# Side-chain choices in a minibinder against glutaredoxin

The target is a glutaredoxin from Propionibacteriaceae: MDMTHHPPTTAETNVSGLPGVTLLVTTGCQYCEDARSELSARSSRAELDLDIVSVGSAYGKALQAAHRPAMFPLVLIDGKRFSVGRLPRRKLDRALSKRAVR

The starting design is an 81-residue minibinder: SKSKKLKREVKRLLRMFKALQKQFPDFMKEHFLDETDLEDMSDKDRLWYLSEAIKYVAKFAKKDPEMMKKYLKFLKKFKNQ

In silico complex, binder last:
């Protein structure tokens, strides 16, 4: 009785249905590597689609101008502001868990 | 103790942060986590977050003349307590 390694239904829906997470980072950023590590791990588990953006890039400059974050990193979920500074894991867990259950 | 001193400083900065939320409710909601989300952080991380948020308010007010007027009134009231 070992069906746990076969996730057929979630694979096909998760490609288009995963939350899109944008991580905006800058140099000299105390919590940027902390957030990159955590979000990359979640992305590798197919819990979200991760886009890591440097503030130095054209897109990063546009995001900084649009959101004017008080501190880094800036995290967006589906284009909407989720957090700045240290990634709040429990808040993230709650947001992702509610989506997964419903 | 060291933990007691840290908690006292977090309380001090949180009082200032809450006062800024009352003074600039839309600005603070736009830029920062709310109080309940800060409760998920350690006291060390809360201290850092609150310090950076308070510094940002001062920095932003210097660039916005209308906000600067309200900020100076806020500081005078806060000093006189």
């Amino acid at each position: 009785m070992d069906m746990t390694h076969h996730p057929p239904t979630t694979a096909e829906t998760n490609v288009s249905g995963l939350p899109g997470v944008t991580l905006l980072v800058t140099t000299g950023c105390q919590y940027c590597e902390d957030a990159r590590s955590e979000l990359s791990a979640r992305s590798s588990r197919a819990e979200l689609d991760l886009d890591i953006v440097s503030v130095g890039s054209a897109y990063g400059k546009a995001l900084q101008a649009a959101h004017r974050p008080a501190m880094f990193p800036l995290v967006l979920i589906d284009g909407k502001r989720f957090s700045v500074g240290r990634l709040p894991r429990r808040k993230l867990d709650r947001a992702l868990s509610k989506r997964a259950v419903r | 103790s060291k933990s007691k001193k840290l908690k006292r400083e977090v309380k001090r900065l949180l009082r200032m942060f809450k006062a800024l939320q009352k003074q600039f409710p839309d600005f603070m909601k736009e830029h920062f986590l709310d109080e309940t989300d800060l409760e998920d952080m350690s006291d060390k991380d809360r201290l850092w977050y609150l310090s950076e948020a308070i510094k940002y308010v001062a920095k932003f007010a210097k660039k916005d003349p209308e906000m600067m007027k309200k900020y100076l009134k806020f500081l005078k009231k806060f000093k006189n307590q």

The target site is rich in positive charge, supplied by Arg68, Arg81, Arg86, Arg90, Lys91 and Arg94. Its Tyr31, Ala70 and Met71 offer surfaces for packing. The binder meets these with acidic residues on helix 3, aromatic and acidic residues on helix 4, and the stretch from Glu30 to Phe32.

All structures and outcomes here come from computation, and none from laboratory measurement. Each mutant carries one mutation in the binder and is compared with the incumbent, the best design so far, from which it is made.

## Histidine in place of Asp45

Histidine in place of Asp45 is disfavored by the calculation. The aspartate, on helix 4, hydrogen-bonds to target Tyr31, forms a salt bridge with target Arg86 and rests against both. The mutant cannot be placed reliably, but a mostly neutral histidine is probably a poorer partner for arginine.

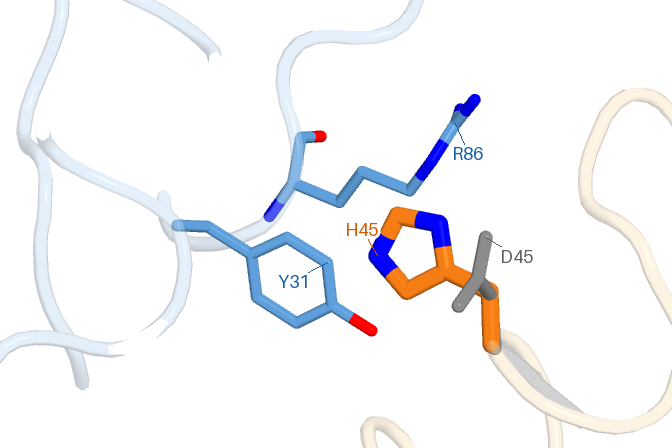
Histidine (orange) in place of Asp45 (gray), overlaid on the incumbent's pose, with target Tyr31 and Arg86 (blue). The close-ups each come from a single predicted structure, whose polar contacts are dashed; the text goes by what most predictions agree on, which may be fewer bonds.

## Phenylalanine in place of His31

With phenylalanine in place of His31, predicted affinity is lower. This helix 2 histidine lies against target Arg68 and hydrogen-bonds to its backbone, while its own backbone bonds to target Arg81. Phenylalanine keeps a ring but lacks hydrogen-bonding nitrogens, a possible reason for the loss, although the mutant's pose is uncertain.

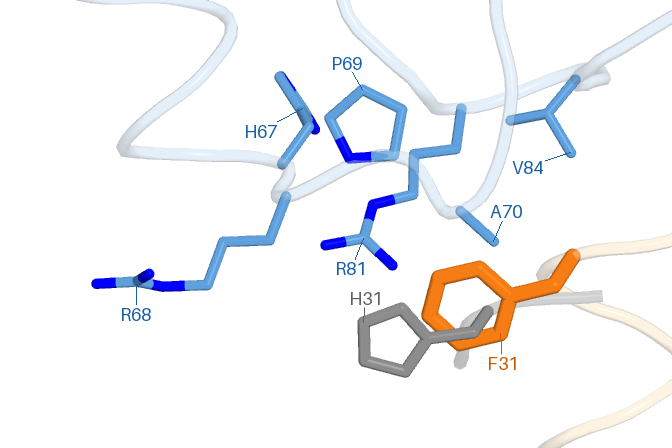
Phenylalanine in place of His31, with target His67, Arg68, Pro69, Ala70, Arg81 and Val84.

## Leucine in place of Glu30

Leucine in place of Glu30 scores below the incumbent. The glutamate, on helix 2, hydrogen-bonds to target Arg81 through its backbone, which leucine could also do. That contact does not explain the result, and the mutant yields no dependable model.

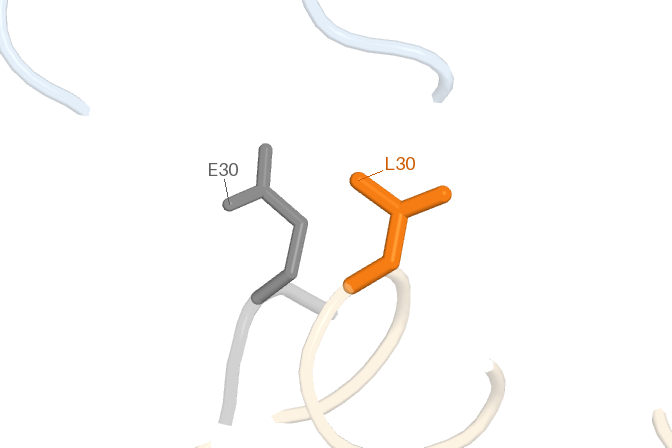
Leucine in place of Glu30, with no target residue near enough to be drawn.

## Glutamine in place of His31

Glutamine in place of His31 is predicted to be harmless, but brings no gain. Its amide has about the reach of histidine's ring nitrogens and might replace the hydrogen bond to target Arg68, though the modelled complex is too uncertain to tell. The starting design remains the incumbent.

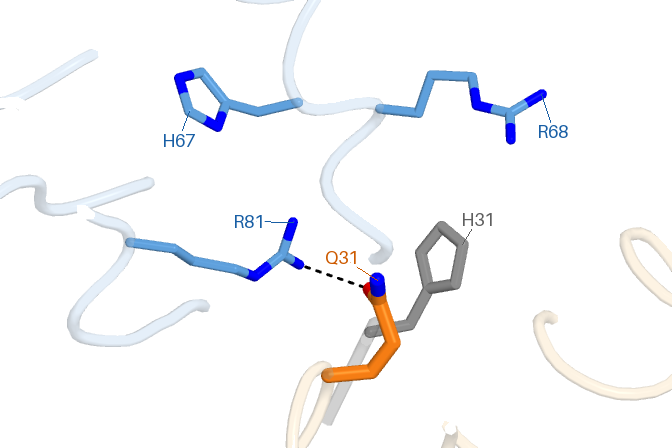
Glutamine in place of His31, with target His67, Arg68 and Arg81.

## Phenylalanine in place of Tyr56

Phenylalanine in place of Tyr56 is favored by the calculation and is carried forward. Either ring reaches from helix 4 to target Ala70, whose nonpolar methyl group may suit a partner without a hydroxyl.

Other contacts appear too: binder His31 hydrogen-bonds to target Arg81, and binder Leu33 meets target Lys91. The gain comes despite binder Lys63 approaching the similarly charged target Arg68.

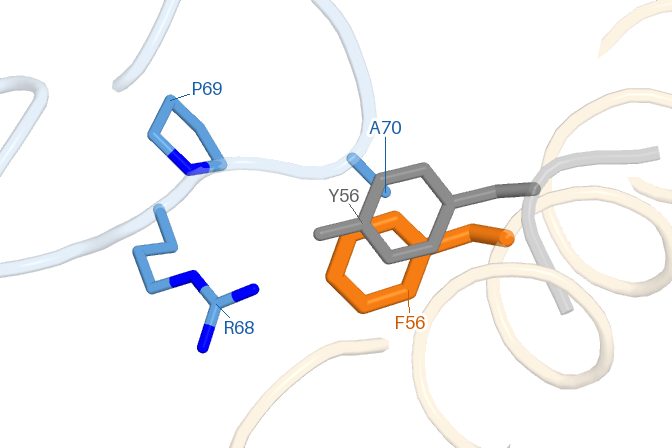
Phenylalanine in place of Tyr56, with target Arg68, Pro69 and Ala70.

## Tyrosine in place of Trp48

The mutant with tyrosine in place of Trp48 is predicted to bind more tightly and becomes the incumbent. On helix 4, tryptophan spans target Tyr31 and Met71, whereas tyrosine keeps only the Tyr31 contact.

The binder shifts, and its Phe32 trades target Ala70 for Arg81. Its His31 loses the hydrogen bond to target Arg81, and its Leu33 leaves target Pro88. The smaller ring may let the binder settle better, but the contacts alone do not account for the gain.

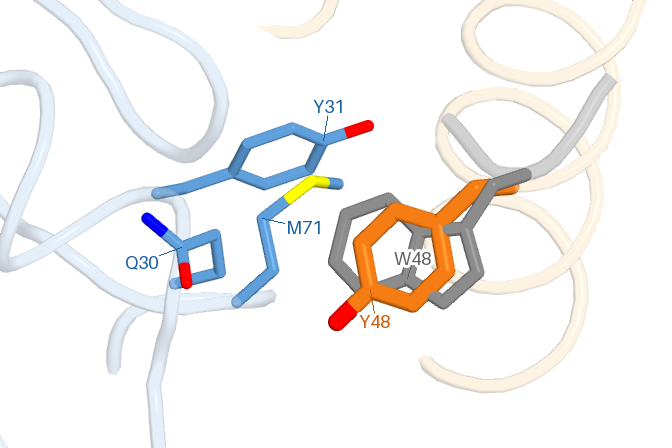
Tyrosine in place of Trp48, with target Gln30, Tyr31 and Met71.

## Glutamate in place of Phe60

Glutamate in place of Phe60 scores about level with the incumbent, which stays. The helix 4 phenylalanine only grazes target Arg68, while glutamate forms a salt bridge with it. Charged groups give up some hydration when they pair, which may offset the attraction here.

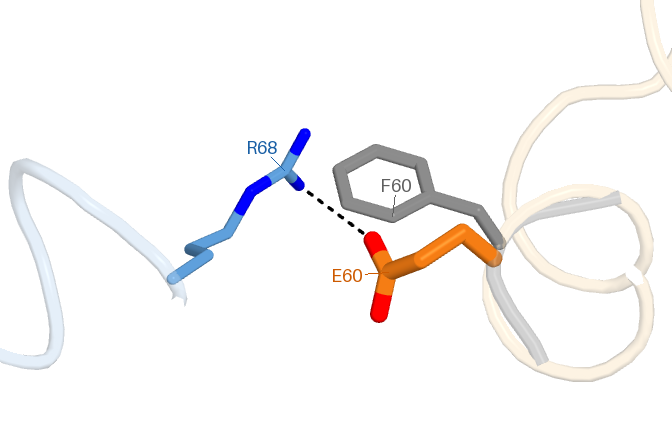
Glutamate in place of Phe60, with target Arg68.

## Tyrosine in place of Glu52

Tyrosine in place of Glu52 is predicted to be very harmful. Although charged at its tip, this helix 4 glutamate has a hydrocarbon stem and lies against target Met71. A bulky, rigid ring may not fit the same space, but there is no trustworthy mutant pose to confirm this.

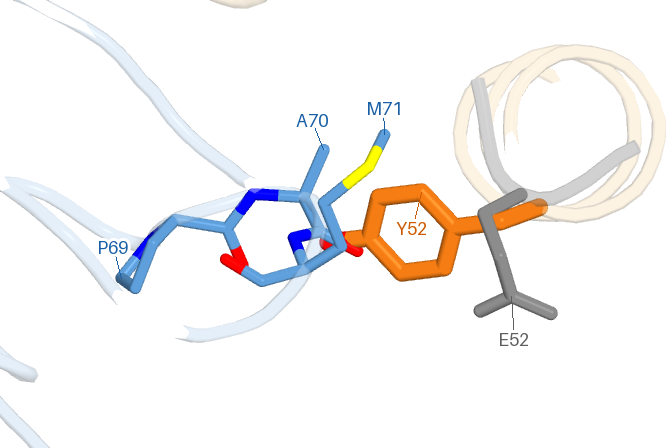
Tyrosine in place of Glu52, overlaid on the incumbent's pose, with target Pro69, Ala70 and Met71.

## Histidine in place of Asp40

With histidine in place of Asp40, predicted affinity is far lower. In the incumbent, this helix 3 aspartate sits against target Arg90 in a salt bridge. The mutant's placement is unresolved, but losing a negative charge beside the target's basic helix is a likely cause.

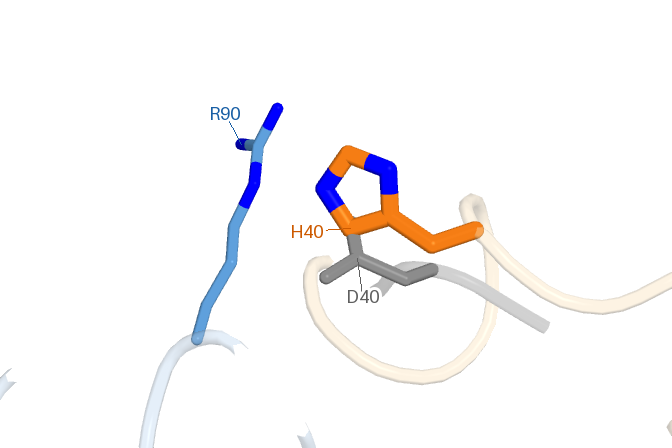
Histidine in place of Asp40, with target Arg90.

## Alanine in place of Asp45

Alanine in place of Asp45 is strongly disfavored by the calculation. No reliable complex emerges, and a methyl group can supply neither the hydrogen bond to target Tyr31 nor the salt bridge to target Arg86. Since both a larger and a smaller replacement lose ground, the carboxylate itself probably matters.

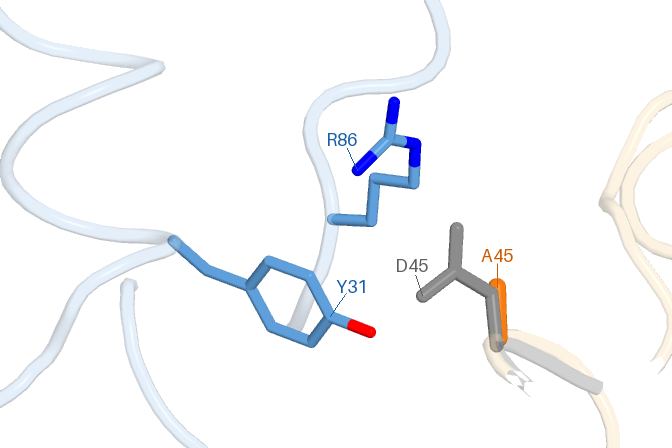
Alanine in place of Asp45, overlaid on the incumbent's pose, with target Tyr31 and Arg86.

## Glutamate in place of Thr36

Glutamate in place of Thr36 is predicted to be helpful and joins Phe56 and Tyr48 in the incumbent. Threonine, on helix 3, has no persistent target contact. The longer glutamate lies along target Lys91 and forms a salt bridge with target Arg94.

Nearby, binder Asp37 gains contact with target Pro88, and binder Glu39 pairs with target Arg90. The added acid may help seat the whole helix against this positive patch.

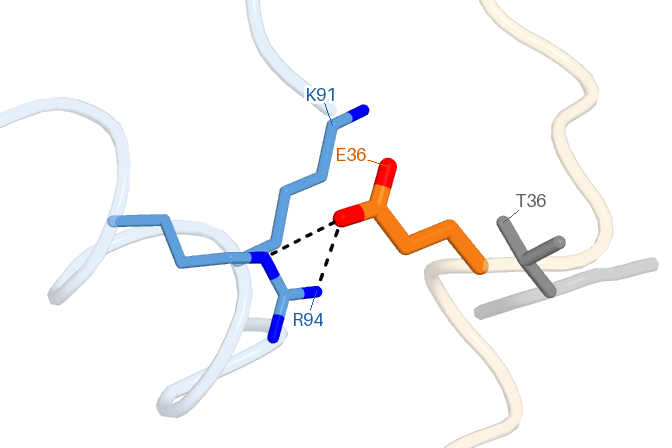
Glutamate in place of Thr36, with target Lys91 and Arg94.

## Glutamate in place of Asp37

Glutamate in place of Asp37 scores far below the incumbent. The helix 3 aspartate fits against target Pro88 and forms a salt bridge with target Lys91, whereas glutamate merely brushes the lysine.

The binder moves: its Asp34 loses a salt bridge to target Lys91, and its Phe32 leaves target Arg81 and Phe82 for Ala70. Because the charge is unchanged, the extra methylene group appears too much for this position.

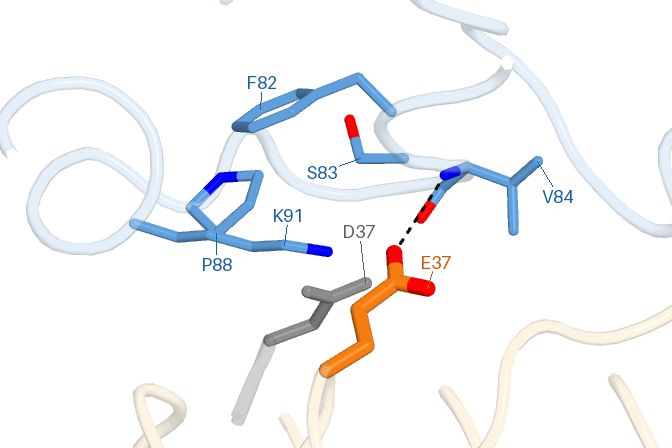
Glutamate in place of Asp37, with target Phe82, Ser83, Val84, Pro88 and Lys91.

## Tyrosine in place of Glu39

With tyrosine in place of Glu39, the mutant is predicted to bind much more weakly. From helix 3, glutamate forms salt bridges with target Arg90 and Arg94, while tyrosine finds no lasting partner. Binder Asp34 and Glu36 also lose their salt bridges, suggesting that these acids act as a network.

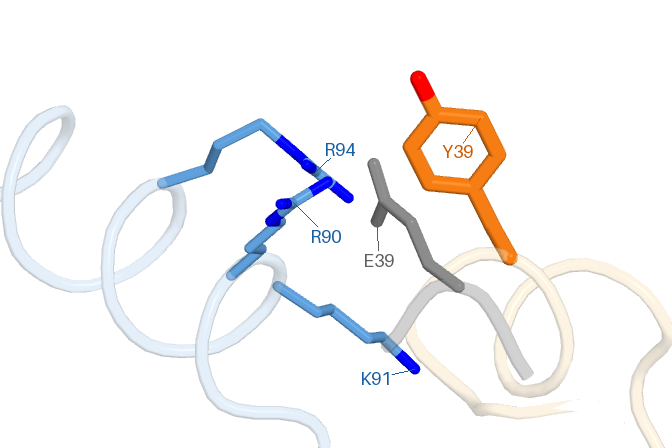
Tyrosine in place of Glu39, with target Arg90, Lys91 and Arg94.

## Aspartate in place of Met41

Aspartate in place of Met41 leaves predicted affinity essentially unchanged and is not kept. At this loop position, packing against target Arg86 gives way to a salt bridge with it. Meanwhile binder Asp34 loses its bridge to target Lys91, so gains and losses may cancel.

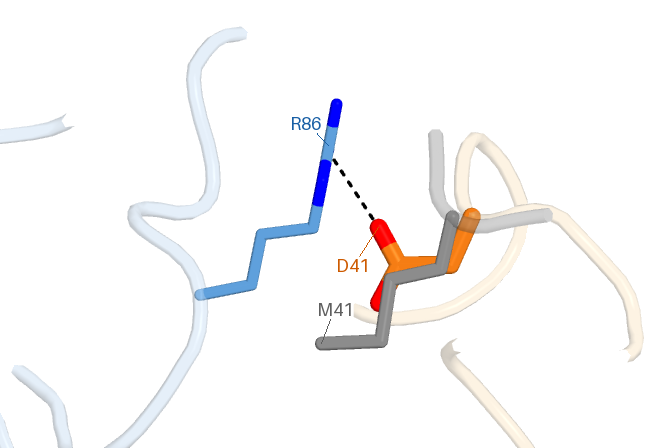
Aspartate in place of Met41, with target Arg86.

## Asparagine in place of His31

Asparagine in place of His31 is heavily disfavored by the calculation. In this incumbent, histidine only skims target His67, Arg68, Arg81 and Val84, and asparagine keeps faint contact with all but His67.

The pose changes, taking binder Phe32 from target Arg81 and Phe82 to Ala70 and Met71. Binder Leu33 meets target Pro88, and binder Asp34 loses its bridge to target Lys91. Given that glutamine is tolerated, asparagine may be too short, although such light contacts poorly explain so large a loss.

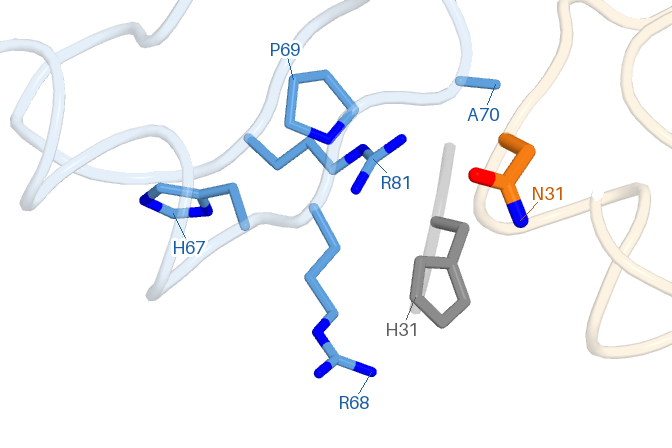
Asparagine in place of His31, with target His67, Arg68, Pro69, Ala70 and Arg81.

## Glutamate in place of Phe60, with Glu36 present

Glutamate in place of Phe60, now in a design carrying Glu36, scores above the incumbent and replaces it. Here phenylalanine rests against target Arg68, and glutamate again makes a salt bridge instead.

The binder shifts, and its Phe32, Leu33 and Asp34 change contacts just as in the Asn31 mutant, so those changes alone cannot explain the gain. The same mutation is neutral in the earlier background, which suggests that the bridge's value depends on the rest of the interface.

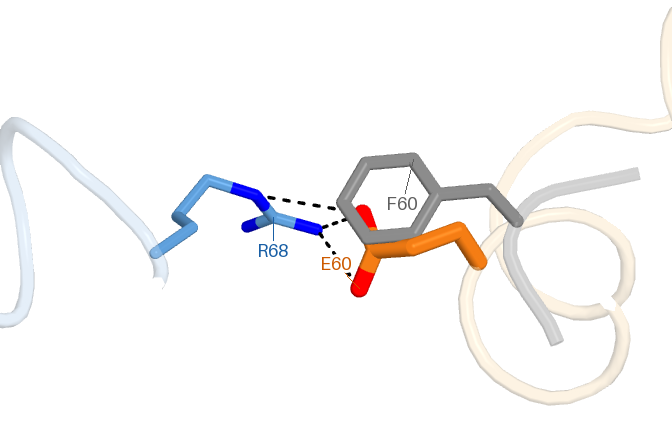
Glutamate in place of Phe60, beside target Arg68.

## The design with Glu36, Tyr48, Phe56 and Glu60

The best design of the series carries these four mutations: SKSKKLKREVKRLLRMFKALQKQFPDFMKEHFLDEEDLEDMSDKDRLYYLSEAIKFVAKEAKKDPEMMKKYLKFLKKFKNQ

Its predicted affinity is far higher than that of the starting design, and its interface is modelled with confidence.

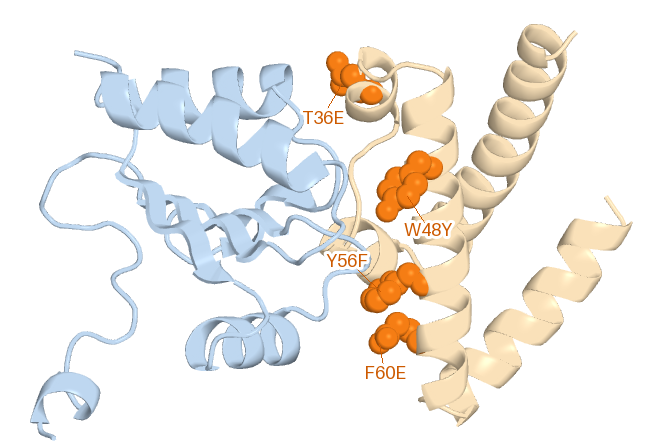
The whole complex, with the target pale blue, the binder pale orange and the side chains that differ from the start as orange spheres.

## What this target wants from a binder

The predictions favor acids on helix 3 facing target Arg90, Lys91 and Arg94: aspartate at binder positions 37 and 40, and glutamate at 36 and 39, although these glutamates are not among the final model's steady contacts. On helix 4, they favor Asp45 against target Tyr31 and Arg86 and, in the background containing Glu36, Glu60 against target Arg68.

Packing around target Ala70 and Met71 falls to binder Phe32, Tyr49, Glu52 and Phe56, with phenylalanine preferred to tyrosine at 56. Tyrosine is preferred to tryptophan at binder position 48, beside target Tyr31. Binder position 31 appears to need a polar side chain with the reach of histidine or glutamine.

The calculations argue against removing the binder's acids at 30, 39, 40 or 45, lengthening Asp37, or placing a bulky ring at 52. They also suggest judging each added salt bridge in context, since pairing charges does not always raise predicted affinity.